# Replacements in a minibinder against a STAS/SEC14 domain protein

A tryptophan on one of the target's helices lay against the end of the binder's second helix, in a site that mixed hydrophobic and charged side chains. The target was a STAS/SEC14 domain-containing protein from Planococcaceae, and the binder was a 66-residue minibinder. All structures and effects on binding came from computation, and none was measured.

Target sequence: MLSFFTSKDEQTFAIEVEGKVTKDDLKKFDNVVFEKFRNDQKFNVYAVIGDIDTPTAGAMFEELAIDAKRWSQYNKLAVVSEKDWLDKVSGALDKLPGVQAKHFPMDQMEAAWDWIKER

Starting binder: SEAVRIADEFIELAVDIAQKFSGLRARRVALMGYYSAIMIYFNPDDPRIVRSAADALRSAVREYRQ

Here is the predicted structure of the unmutated complex.
């Protein structure tokens, strides 16, 4: 399940992800982005990742389609989670041009907002 | 573990492709590498998930090279 919560930054979507992430969850996210930003506007994502199931193939392909389409719009991706392997994933994404990605442990949620807001 | 090592390799491949190549086809292959690694990291002890992730990445790489 993917839920939105109050963001601390006008250009940042704040989401919580827990349990099973479905194709419909990802379409909901994509529709919210479409409604708020033009296709040439960048935005950040602040994602709190709880315990989630291994993604289904359908959810994986939907995420891939969204990311491939919107890659140039992503600016900063803050991933807040107790899952330490997200360090490796975030570090790899951070090596790509045009995107910054960083993982924060669950007790550093405010530090993650500070990082999102840095210029 | 062997599964984590495989996932690390998929991440390295994804970064390499994304840094060396541009365009939608290369982006899709790189993203498949990231997702294949993520599937393994979620459950590294399930050999079915490891096999499925590897098969998906092999298919994406093969399609890209064609």
């Amino acid at each position: 399940m993917l839920s939105f919560f109050t963001s601390k930054d006008e250009q940042t979507f704040a989401i919580e992800v827990e349990g099973k992430v479905t194709k419909d969850d990802l379409k909901k996210f994509d529709n919210v982005v479409f409604e708020k930003f033009r296709n040439d506007q960048k935005f950040n994502v602040y994602a709190v990742i709880g315990d989630i199931d291994t993604p289904t193939a359908g959810a994986m392909f939907e995420e891939l389609a969204i990311d491939a389409k919107r890659w140039s719009q992503y600016n900063k991706l803050a991933v807040v989670s107790e899952k330490d392997w997200l360090d490796k994933v975030s570090g790899a994404l951070d090596k790509l041009p045009g995107v910054q990605a960083k993982h924060f442990p669950m007790d550093q949620m405010e530090a993650a907002w500070d990082w999102i807001k840095e210029r | 573990s062997e599964a984590v090592r495989i996932a690390d390799e998929f991440i390295e491949l994804a970064v390499d492709i994304a840094q060396k190549f541009s365009g939608l086809r290369a982006r899709r292959v790189a993203l498949m590498g990231y997702y294949s690694a993520i599937m393994i990291y979620f459950n590294p002890d399930d050999p079915r998930i490891v096999r499925s992730a590897a098969d998906a990445l092999r298919s994406a790489v093969r399609e890209y090279r064609q």

Each mutant was made from the parent, the best design up to that point, and compared with it.

## Asp8→Val

Asp8, on the binder's first helix, formed a salt bridge with target Lys88. Valine here was expected to hurt badly. The mutant could not be placed reliably on the target, probably in part because valine offered the lysine no opposite charge.

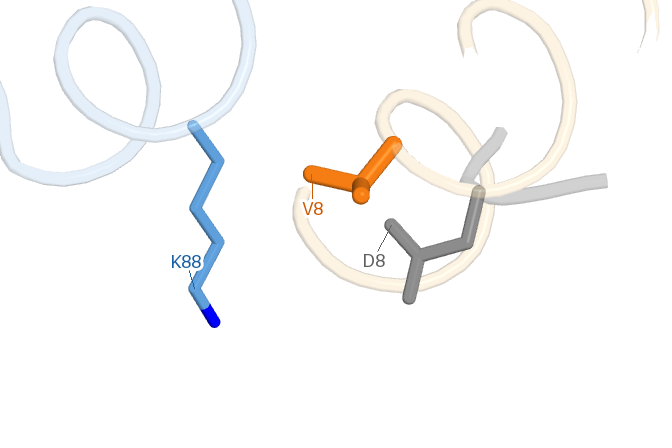
Asp8→Val beside target Lys88, with the old side chain gray, the new one orange and the target's residues blue. These views use one predicted model apiece and draw its polar contacts as dashes; the text follows the consensus of the predictions, so the two can differ.

## Arg27→Tyr

Arg27, on the binder's second helix, hydrogen-bonded to the backbone of target Ala68 and lay against Ala68 and Trp71. The predicted effect of tyrosine was negative, and the binding geometry became uncertain. A rigid ring may have fitted poorly where the flexible arginine had been.

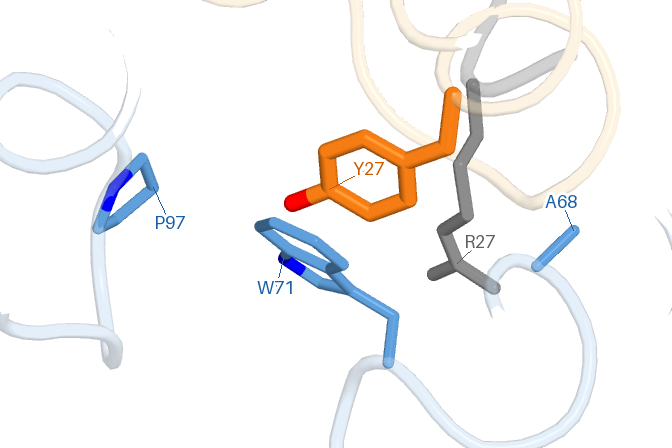
Arg27→Tyr with target Ala68, Trp71 and Pro97.

## Leu31→Asp

Leu31, on the binder's second helix, sat among target Leu64, Asp67, Ala68 and Trp71. Aspartate had a strongly negative predicted effect, and no dependable complex emerged. It likely removed hydrophobic packing while burying a negative charge next to the target's own Asp67.

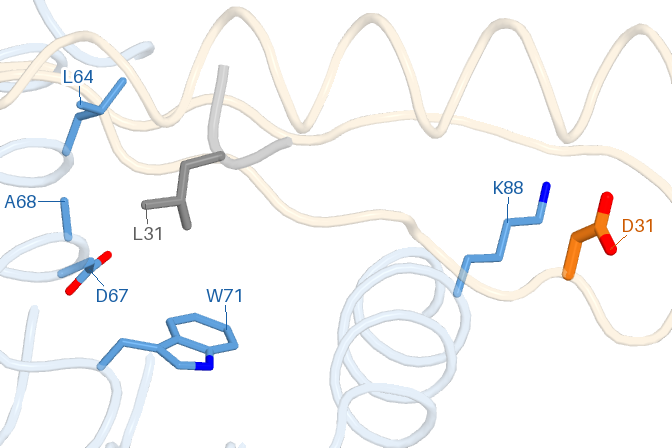
Leu31→Asp, overlaid on the parent's pose, with target Leu64, Asp67, Ala68 and Trp71.

## Leu31→Pro/Met32→Phe

This mutant changed the same leucine along with binder Met32, which touched target Phe61 and Leu64. The pair was expected to hurt severely and left the binder's position unresolved. Proline plausibly disrupted the helix, although the phenylalanine's share could not be separated.

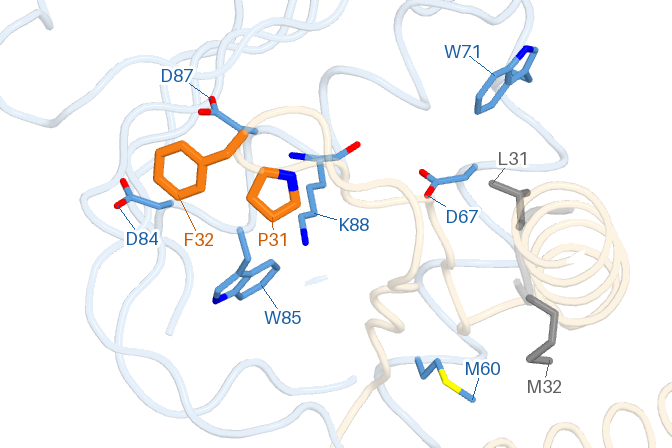
Leu31→Pro/Met32→Phe, overlaid on the parent's pose, with target residues including Met60, Asp67 and Trp71.

## Ile11→Leu

Ile11, on the binder's first helix, only grazed target Val89 and Ala92. The predicted effect of leucine was large and positive, and this mutant became the parent. Leu11 settled against target Lys88, Val89 and Ala92. Leucine branches farther from the backbone than isoleucine and favors helices, so it probably delivered the same hydrophobic bulk to a better spot.

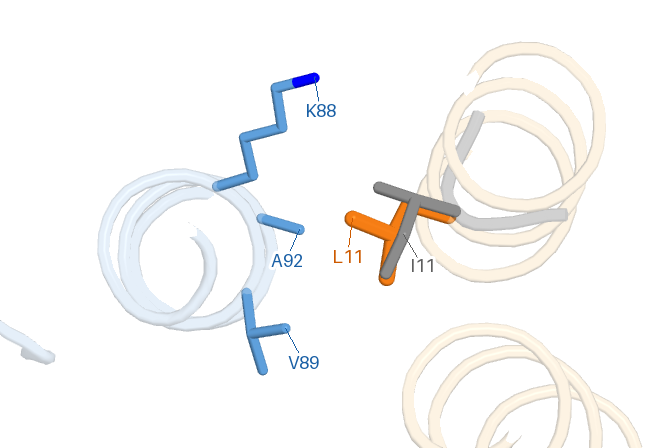
Ile11→Leu with target Lys88, Val89 and Ala92.

## Leu11→Trp

Binder Leu11, resting on target Lys88, Val89 and Ala92, was exchanged for tryptophan. This was expected to hurt greatly, so leucine stayed. The model found no convincing arrangement of the two chains, suggesting that the indole ring was too big for the space.

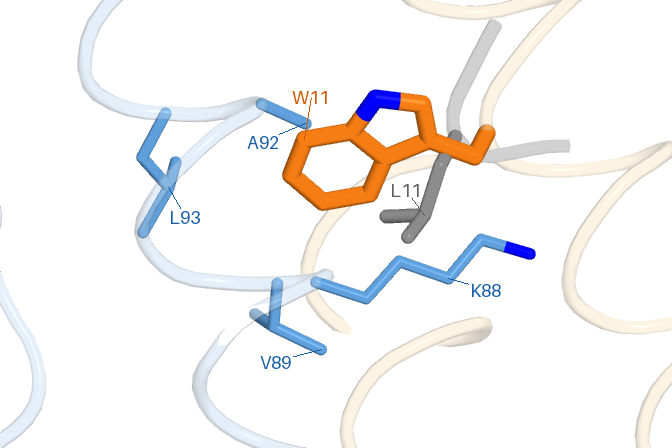
Leu11→Trp with target Lys88, Val89, Ala92 and Leu93.

## Arg27→Ile/Met39→Glu

Binder Arg27 bonded to the target's Ala68 backbone and touched Trp71, while Met39, farther along the binder's second helix, met target Met60. Together the replacements had a strongly negative predicted effect, with no trustworthy placement of the binder. A charged glutamate beside the hydrophobic Met60 was a plausible cause, though this mutant alone could not show it.

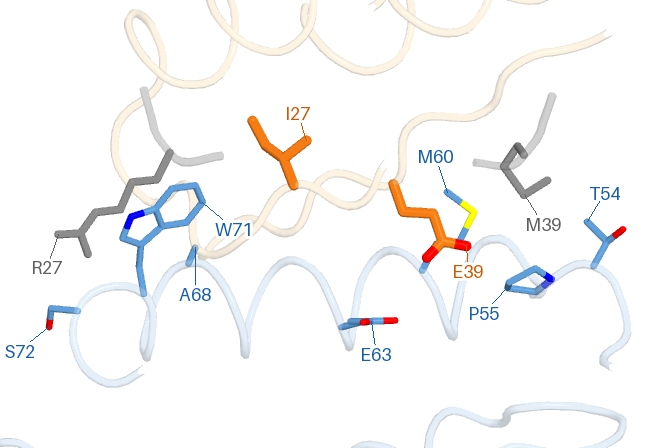
Arg27→Ile/Met39→Glu, overlaid on the parent's pose, with target Pro55, Met60, Glu63, Ala68 and Trp71.

## Tyr34→Ile/Phe42→Tyr

On the binder's second helix, Tyr34 covered target Ala92, Leu93 and Leu96 and hydrogen-bonded to the Ala92 backbone. Phe42, at that helix's end, touched target Ile52, Lys83 and Trp85. The combination was expected to help, and both replacements were carried forward.

Ile34 kept target Leu93 and Leu96, while Tyr42 lay against target Asp51, Ile52 and Trp85 and bonded to the Gly50 backbone. Binder Ala18 shifted from target Trp71 to Leu96, and binder Gln19 and Tyr41 lost their contacts with target Lys95 and Lys88, respectively. Either the compact isoleucine or the new hydrogen bond might have outweighed the losses.

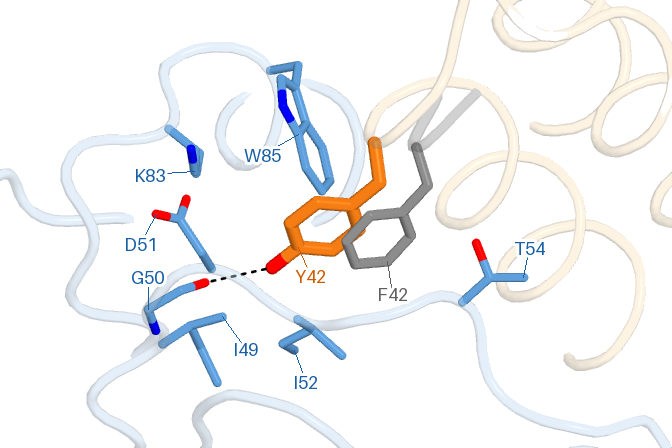
Phe42→Tyr with target Gly50, Asp51, Ile52 and Trp85.

## Arg27→Ile

Binder Arg27, still bonded to the target's Ala68 backbone and touching Ala68 and Trp71, was now replaced by isoleucine alone. The predicted effect was neutral, and the parent kept arginine. Ile27 contacted target Trp71 and Pro97, and binder Arg28 reached target Ala68, perhaps offsetting the lost bond. This pointed to Met39→Glu as the trouble in the earlier pair, although the parents differed.

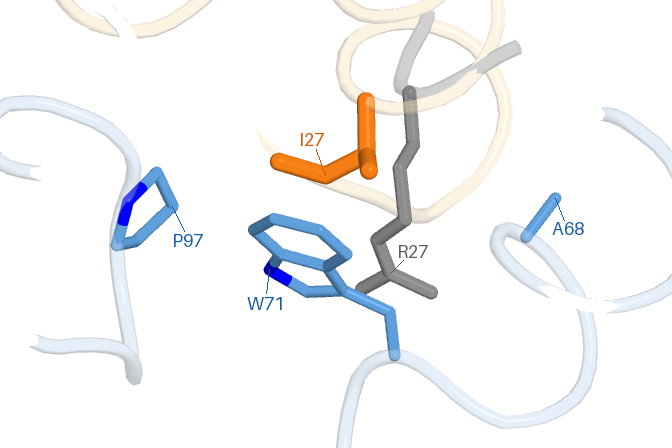
Arg27→Ile with target Ala68, Trp71 and Pro97.

## Leu11→Met/Arg28→Val

Binder Leu11 lay on target Lys88, Val89 and Ala92, and Arg28, on the binder's second helix, touched target Leu64. Replacing both was expected to hurt substantially. Met11 added target Trp85 to its partners and Val28 retained Leu64, but binder Ile34, Tyr41 and Tyr42 lost target Leu96, Val89 and Trp85, respectively. The longer methionine may have disturbed its neighbors, or valine may have weakened the helix.

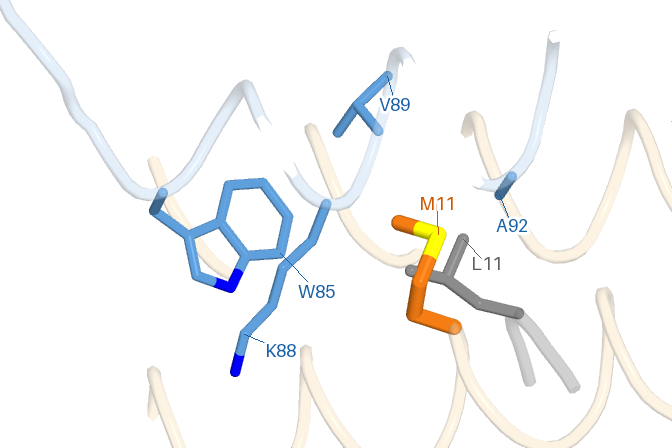
Leu11→Met with target Trp85, Lys88, Val89 and Ala92.

## Tyr35→Lys

Tyr35, midway along the binder's second helix, leaned on target Glu63 and Leu64 and hydrogen-bonded to Asp67. Lysine left predicted binding about the same and was not kept. It preserved the packing partners and formed salt bridges with both acids, while binder Leu11 lost target Val89. The cost of stripping water from the charges may have cancelled their attraction.

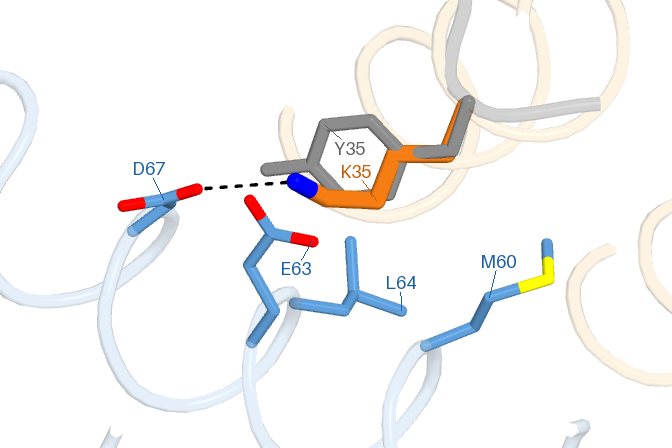
Tyr35→Lys with target Met60, Glu63, Leu64 and Asp67.

## Tyr41→Leu/Tyr42→Phe

At the end of the binder's second helix, Tyr41 covered target Trp85 and Val89, while Tyr42 bonded to target Gly50 and touched Asp51, Ile52 and Trp85. The predicted effect of this pair was negative. Leu41 reached only Trp85, and Phe42 met target Ile52, Pro55 and Trp85 without the hydrogen bond. The smaller surface at 41, the missing hydroxyl at 42, or both could have been responsible.

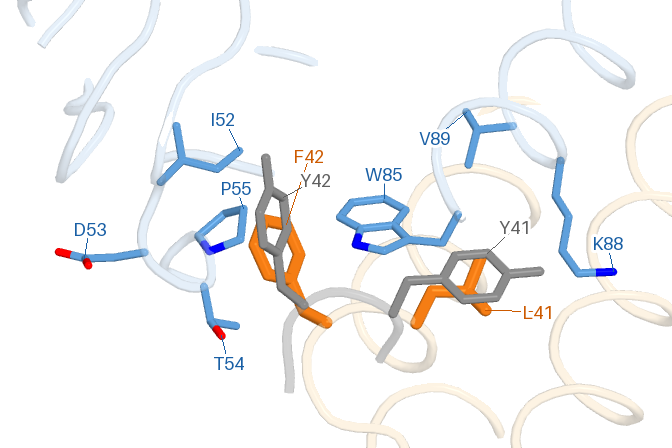
Tyr41→Leu/Tyr42→Phe with target Ile52, Pro55, Trp85 and Val89.

## Met39→Ile

Binder Met39 rested against target Met60. Isoleucine was expected neither to help nor to hurt, so methionine remained. Ile39 touched target Pro55 instead, apparently trading one hydrophobic contact for a comparable one.

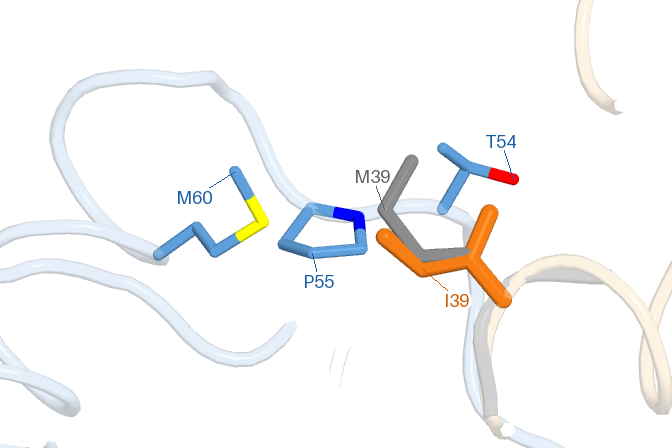
Met39→Ile with target Thr54, Pro55 and Met60.

## Tyr41→Val

Binder Tyr41, spanning target Trp85 and Val89, was changed to valine. The predicted effect was large and negative. Val41 retained only Trp85. A short, β-branched side chain probably could not cover the surface that the ring had, and it is also less suited to a helix.

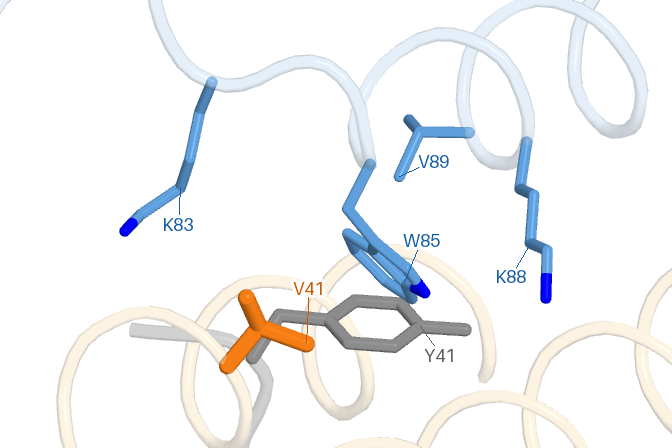
Tyr41→Val with target Lys83, Trp85, Lys88 and Val89.

## Val15→Met/Ile38→Tyr

Val15, on the binder's first helix, touched target Ala92 and Lys95, and Ile38, on its second, touched target Trp85 and Val89. Enlarging both was expected to hurt. Met15 kept the same partners, while Tyr38 contacted target Pro55 and Trp85 and hydrogen-bonded to Glu63. Neither Tyr38 nor binder Leu11 now reached target Val89, which may have mattered, but neither replacement was tested alone.

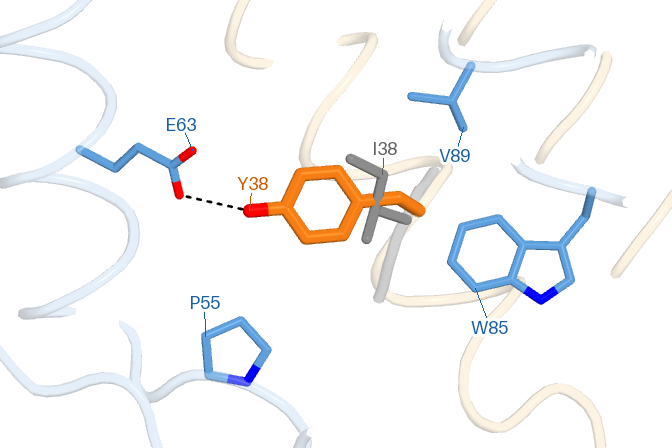
Ile38→Tyr with target Pro55, Glu63, Trp85 and Val89.

## Phe21→Gly/Tyr42→Met

Phe21, in the loop between the binder's first two helices, had no lasting contact with the target. Binder Tyr42 bonded to target Gly50 and touched Asp51, Ile52 and Trp85. The predicted effect was positive, and the mutant became the parent.

Gly21 also made no persistent contact, while Met42 gave up the hydrogen bond and lay along target Ile52, Asp53 and Trp85. Binder Gln19 regained its bond to the target's Lys95 backbone and binder Tyr41 regained target Lys88, though some packing was lost elsewhere. Glycine may have eased the turn, or flexible methionine may have let the helices resettle. The contacts did not distinguish these explanations.

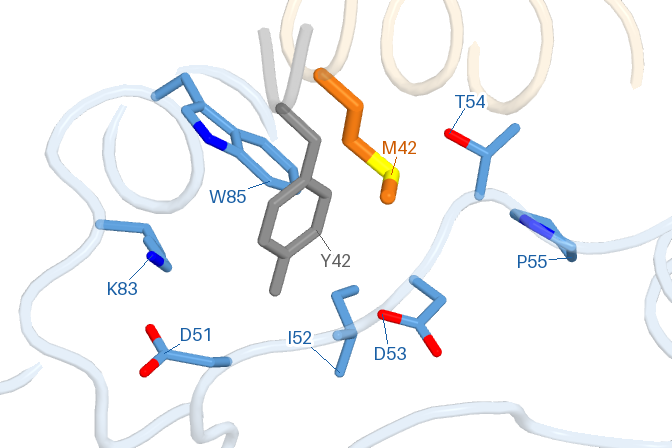
Tyr42→Met with target Asp51, Ile52, Asp53 and Trp85.

## Tyr35→Met/Met39→Val

Binder Tyr35 touched target Glu63 and Leu64 and bonded to Asp67, while binder Met39 now spanned target Thr54, Pro55 and Met60. The replacements were expected to make little difference and were not adopted. Met35 contacted target Met60 and Glu63, and Val39 only Met60. Both positions seemed tolerant of other hydrophobic side chains, even without the hydrogen bond.

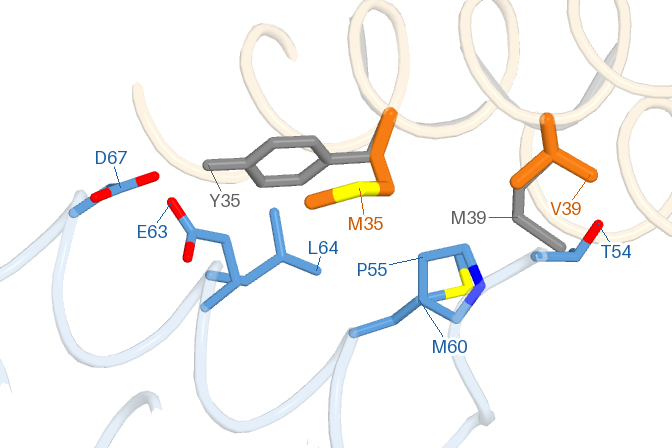
Tyr35→Met/Met39→Val with target Thr54, Pro55, Met60, Glu63, Leu64 and Asp67.

## Ile11→Leu/Phe21→Gly/Tyr34→Ile/Phe42→Met

The best design overall carried these four replacements. Relative to the start, their combined predicted effect was strongly positive, and the interface was modelled with confidence.

Final binder: SEAVRIADEFLELAVDIAQKGSGLRARRVALMGIYSAIMIYMNPDDPRIVRSAADALRSAVREYRQ

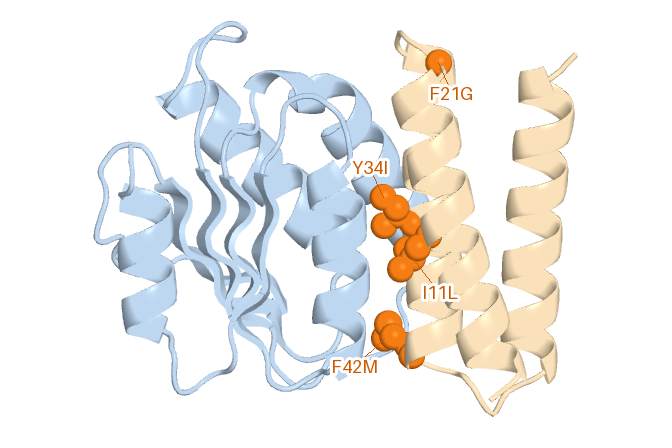
The whole final complex, with the target pale blue, the binder pale orange and the side chains that differ from the start as orange spheres.

## What the predictions favored

The predictions favored closely fitted hydrophobic side chains over the target's Trp85, Val89, Ala92, Leu93 and Leu96. Leucine at binder position 11 was the clearest single gain, and position 41 did best with its tyrosine ring. Binder Val15, Ile34, Ile38 and Met42 completed this face, with glycine in the loop at 21, although these positions were varied only in pairs.

Elsewhere, the models preferred a hydrophobic leucine at binder position 31, against target Ala68 and Trp71, and an aspartate at 8, opposite target Lys88. Other binder positions were more permissive: 27 accepted arginine or isoleucine, 35 accepted tyrosine, lysine or methionine, and 39 accepted methionine, isoleucine or valine.

The predictions argued against removing the charge at 8, placing aromatic rings at 11 or 27, burying an acid at 31 and shortening 41. Paired replacements also cast doubt on proline at 31, glutamate at 39, methionine at 11 with valine at 28, and extra bulk at 15 and 38. New salt bridges or hydrogen bonds did not reliably improve predicted binding, which appeared to depend more on side-chain shape.